The nanobody covers a mixed surface of loop, helix and strand on a pyridoxamine 5'-phosphate oxidase family protein from unclassified Chloroflexota, where aromatic and aliphatic side chains lie beside acidic ones.

Target sequence: MLDKLYDQVVACLAAHRTCVISVASPEGGQAALVRYRNRGLEVDCLLPRWSDVVYYLQQDPRVSLVVQEEEGRLRWLRGWGLAQIVSRPDWDGWALGNNAGATLQDLYVVVRVVLRRVDLLDEEQGWGVLGTWERSKADGA

Starting nanobody: QVQLQESGGGLVQAGGSLRLSCAASGSVSSNDMMGWYRQAPGKQREFVAISGSRRTYYAGSVKGRFTISRDNAKNTVYLQMNSLEPEDTAVYYCNVIIDLTVYWGQGTQVTVSA

Numbering is sequential along each chain, not by an antibody scheme. All structures are computed, and every effect comes from comparing predicted interfaces rather than from measurement. Each candidate alters the working design, the best one so far.

## Position 54

What does R54->W do in CDR2? Predicted affinity falls sharply. The arginine forms a salt bridge with target E27, which a neutral tryptophan cannot replace. The candidate has no reliable placement, so the cause stays uncertain.

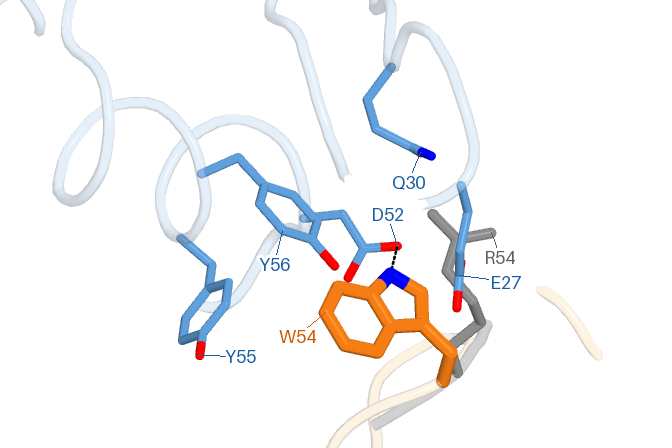
R54->W near target E27, Q30 and D52, with the old side chain gray, the new one orange and target residues blue. Here and below, any dashes link polar atoms that lie close in one sampled model; the description keeps to bonds found in a majority of the models.

## Positions 95 and 100

How do N95->S and L100->F fare in CDR3? Predicted binding is about level. Binder position 95 hardly meets the target either way. F100 gives up target V34, keeps R35 and reaches L46, L47 and Y108, hydrogen-bonding to the last through its backbone. Binder I97 loses target P48, which may offset these gains.

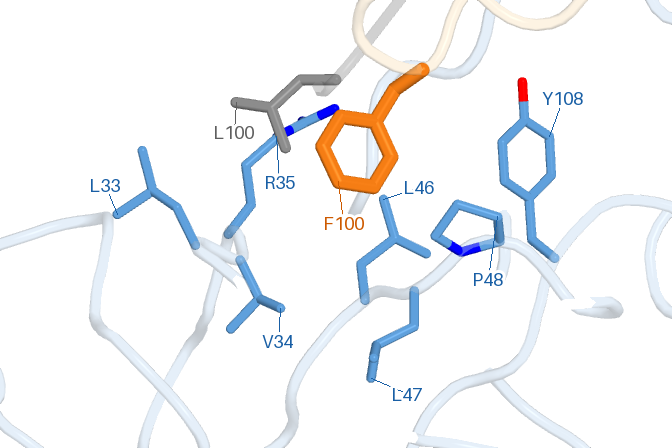
L100->F beside target V34, R35, L46, L47 and Y108.

## Positions 55 and 57

What follows from R55->Y with Y57->I in CDR2? The pair is predicted to diminish binding greatly. Originally, R55 rests against target Y55 and hydrogen-bonds to Y56, while binder Y57 lies on target W50. Disturbing both may undermine the hold on this aromatic patch, but no dependable pose emerges to show it.

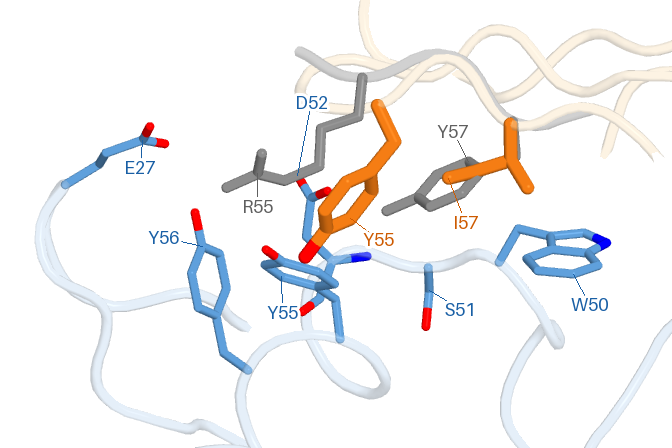
R55->Y and Y57->I laid onto the earlier design's pose, near target W50, Y55 and Y56.

## Positions 33 and 102

What about M33->W in CDR1 with V102->Q in CDR3? Predicted affinity falls steeply. M33 fits against target P48, W50 and S51, and V102 against L107. A rigid ring may crowd the first site, and a polar amide may suit the second poorly. With no trustworthy pose, both remain guesses.

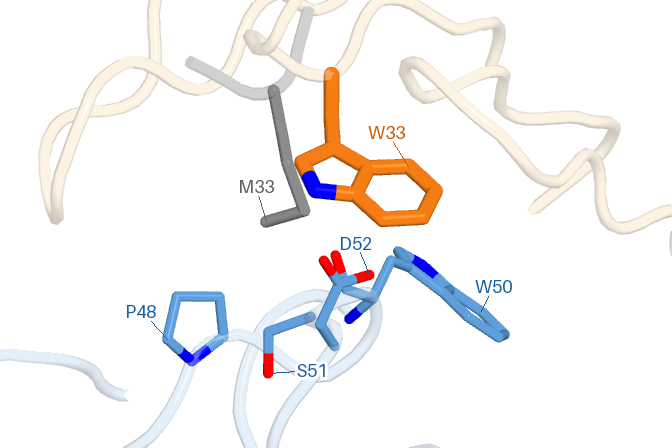
M33->W near target P48, W50 and S51.

## Positions 100 and 101

How does CDR3 take L100->V and T101->R? Predicted affinity rises, and both changes enter the working design. The shorter valine trades target V34 and R35 for L46, and its backbone hydrogen-bonds to Y108. Position 101 has no stable contact before or after. Better seating of the loop is plausible, though neither change is tested alone.

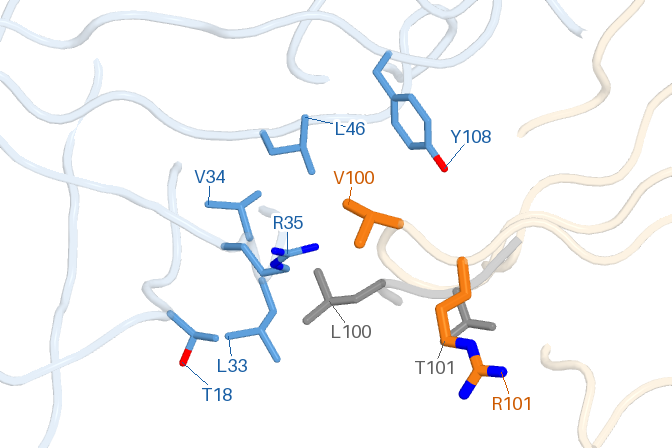
L100->V and T101->R near target V34, R35, L46 and Y108.

## Position 100

What happens with V100->A? It is predicted to diminish binding. Alanine keeps both the contact with target L46 and the backbone bond to Y108, so lost partners do not explain the result. Valine's branched side chain probably fills the space better or steadies the loop.

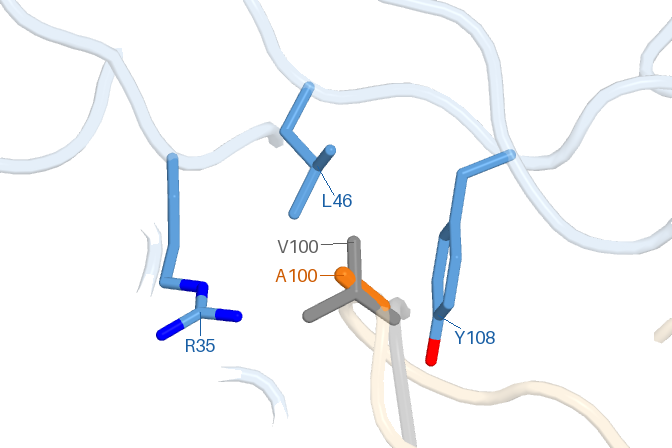
V100->A beside target R35, L46 and Y108.

## Positions 57 and 100

Where do Y57->V and V100->R lead? Predicted affinity falls a long way, and the nanobody shifts. V57 only grazes target R49 and W50, whereas tyrosine lies against W50 and Y55 and hydrogen-bonds to D52. R100 loses target L46 and Y108, its charge perhaps unsuited to that largely nonpolar spot. Either change could be responsible.

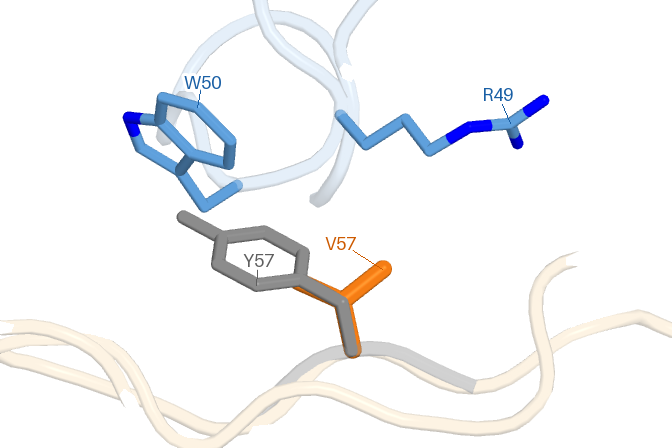
Y57->V near target R49 and W50, with the old binder laid onto the new pose.

## Positions 54 and 99

What comes of R54->W together with D99->F? This pair is predicted to boost binding, and both join the working design. Like the arginine, W54 touches target E27 and Q30. It loses a hydrogen bond to E27's backbone but gains one to Q30, and its own backbone bonds to D52. In CDR3, D99 merely brushes target L33 and P48, while F99 settles against T18, L33, V34 and R35.

An aromatic ring likely suits those strand residues better than a carboxylate. Since R54->W alone does badly in the starting design, its effect may depend on the other changes, or F99 may outweigh its cost.

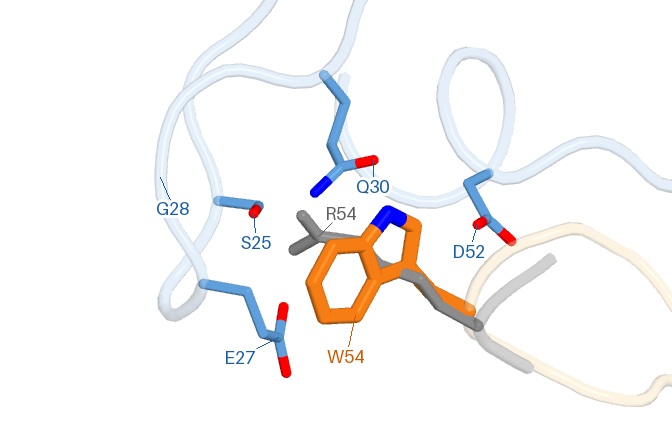
R54->W beside target E27, Q30 and D52.

## Position 53

Does S53->G matter in CDR2? Predicted affinity holds steady, and serine stays. Both residues only skim target D52, suggesting that the hydroxyl adds little in this design.

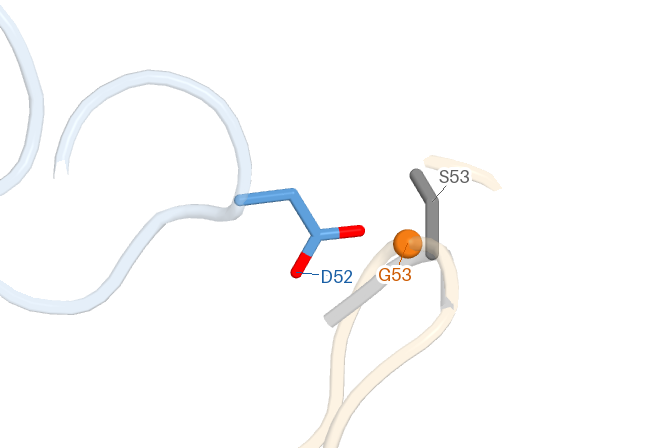
S53->G beside target D52.

## Positions 55 and 97

What is the effect of R55->Q with I97->F? Together they are predicted to diminish binding. Q55 still meets target Y55 and Y56 but loses D52, along with the positive charge that complements it. F97, in CDR3, adds target L107 and Y108 to its P48 contact. The extra contacts bring no net gain, and the two effects cannot be separated.

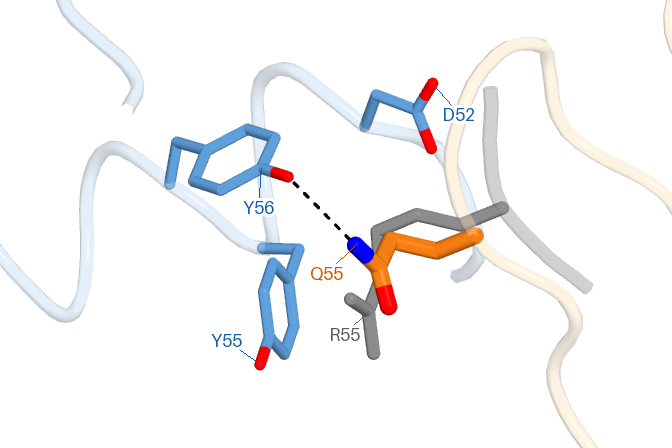
R55->Q near target D52, Y55 and Y56.

## Position 102

How does V102->Y turn out? Predicted affinity rises, and the working design adopts it. Valine touches only target L107. Tyrosine keeps that contact, extends to Y108 and hydrogen-bonds to L107's backbone. Its broad ring and polar tip apparently outweigh losses elsewhere, including the bond from binder Y37 to target D106.

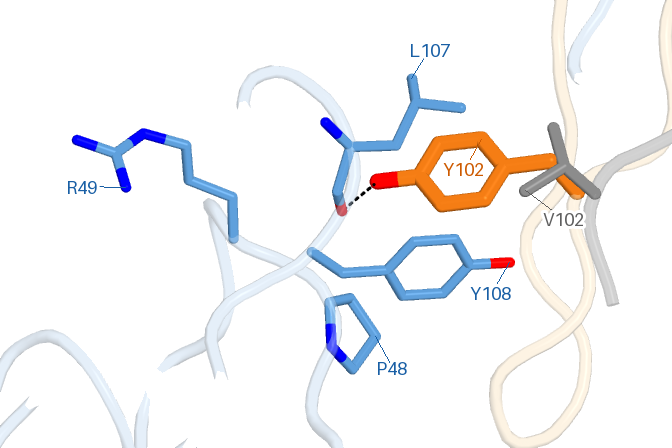
V102->Y beside target L107 and Y108.

## Position 55

What does R55->M do on its own? It is predicted to diminish binding. Methionine still lies along target Y55 and Y56 but loses D52. Arginine probably serves better because it offers both a long side chain for the rings and a charge near the aspartate.

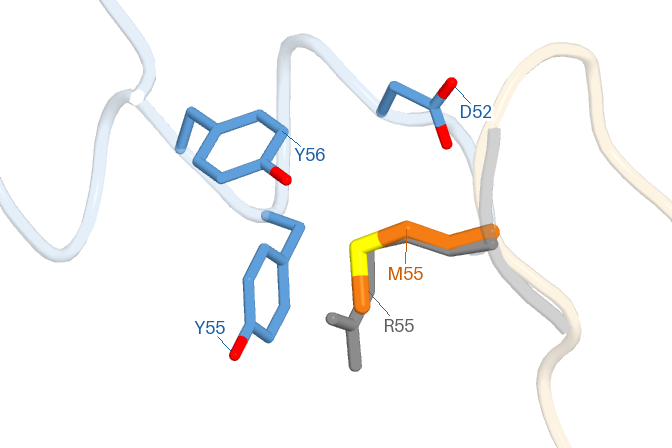
R55->M near target D52, Y55 and Y56.

## Positions 55 and 57, aliphatic and basic

How do R55->L and Y57->K compare? Predicted affinity falls. L55 keeps arginine's target partners, D52, Y55 and Y56, though without a charge. K57 forms a salt bridge with target D52 and still touches W50 and Y55, but loses tyrosine's contact with S51 and its bonds to the S51 and D52 backbone. The salt bridge seems not to repay what the pair gives up.

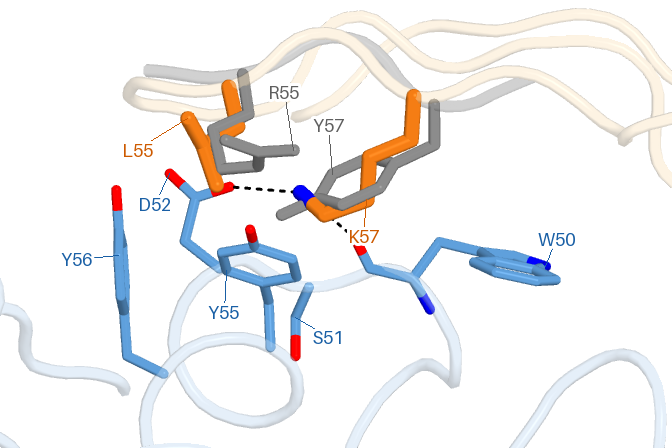
Y57->K and R55->L near target W50, S51, D52, Y55 and Y56.

## Positions 55 and 57, basic and aromatic

And R55->K with Y57->F? These conservative changes are predicted to diminish binding. K55 keeps the charge and the same target neighbors. F57 still lies against target W50, S51 and Y55 but, lacking a hydroxyl, loses the hydrogen bonds to S51 and D52. That loss is a likely cause, although lysine may contribute.

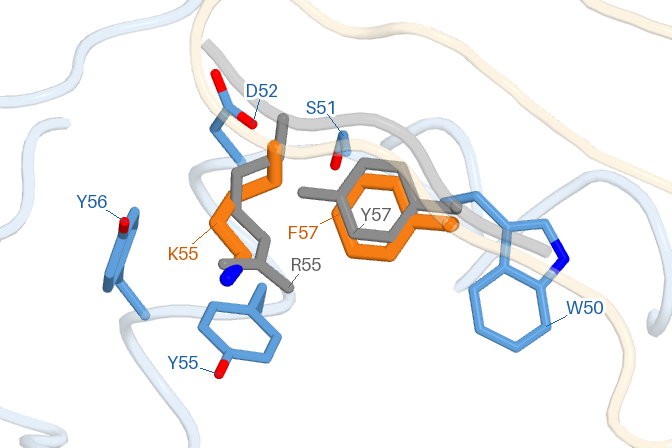
Y57->F and R55->K near target W50, S51, D52, Y55 and Y56.

## Position 53 and charge

What does S53->R bring? Predicted binding is essentially unchanged, so serine remains. Despite its opposite charge, arginine makes only glancing contact with target D52, as serine does, and forms no salt bridge.

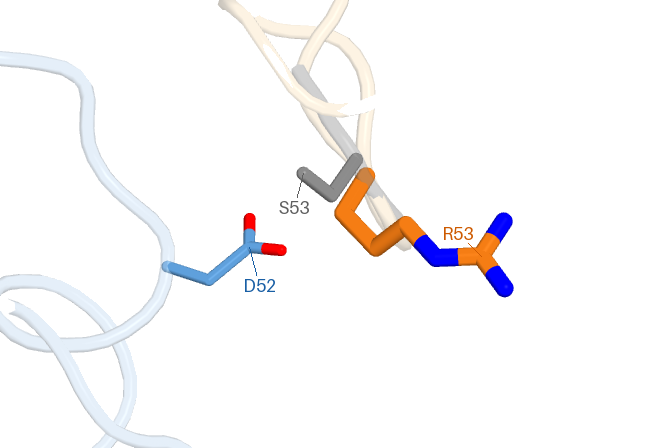
S53->R beside target D52.

## What this target wants

The best design carries R54->W, D99->F, L100->V, T101->R and V102->Y. Its interface is confidently modelled, and its predicted affinity is far above that of the start.

Final nanobody: QVQLQESGGGLVQAGGSLRLSCAASGSVSSNDMMGWYRQAPGKQREFVAISGSWRTYYAGSVKGRFTISRDNAKNTVYLQMNSLEPEDTAVYYCNVIIFVRYYWGQGTQVTVSA

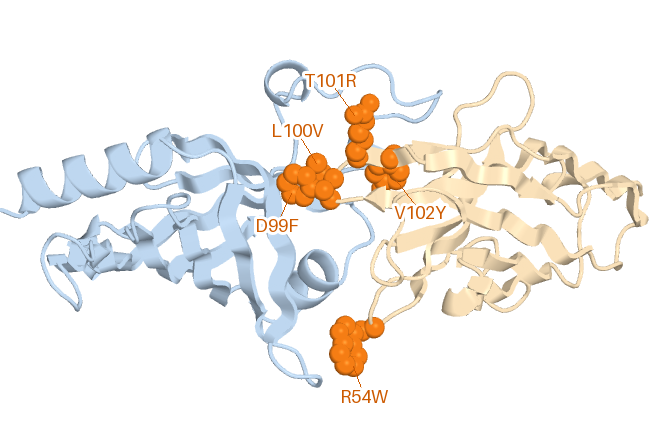
The whole final complex, with the target pale blue, the binder pale orange and side chains that differ from the start as orange spheres.

In CDR3, the predictions favor nonpolar side chains of the right size: F99 against the target's L33 to R35 strand, a compact valine at 100 against target L46, and Y102 against target L107 and Y108. In CDR2, they favor R55 beside target D52, Y55 and Y56, and Y57 with its ring on target W50 and its hydroxyl free to hydrogen-bond. Binder M33, Y37, F47, I50 and I97 add support around target P48, W50 and L107.

Binder position 53 tolerates glycine or arginine, while W54 is favored only as introduced with F99. The predictions argue against shrinking V100 to alanine, replacing R55 or Y57, and pairing W33 with Q102, though much of this evidence comes from double changes.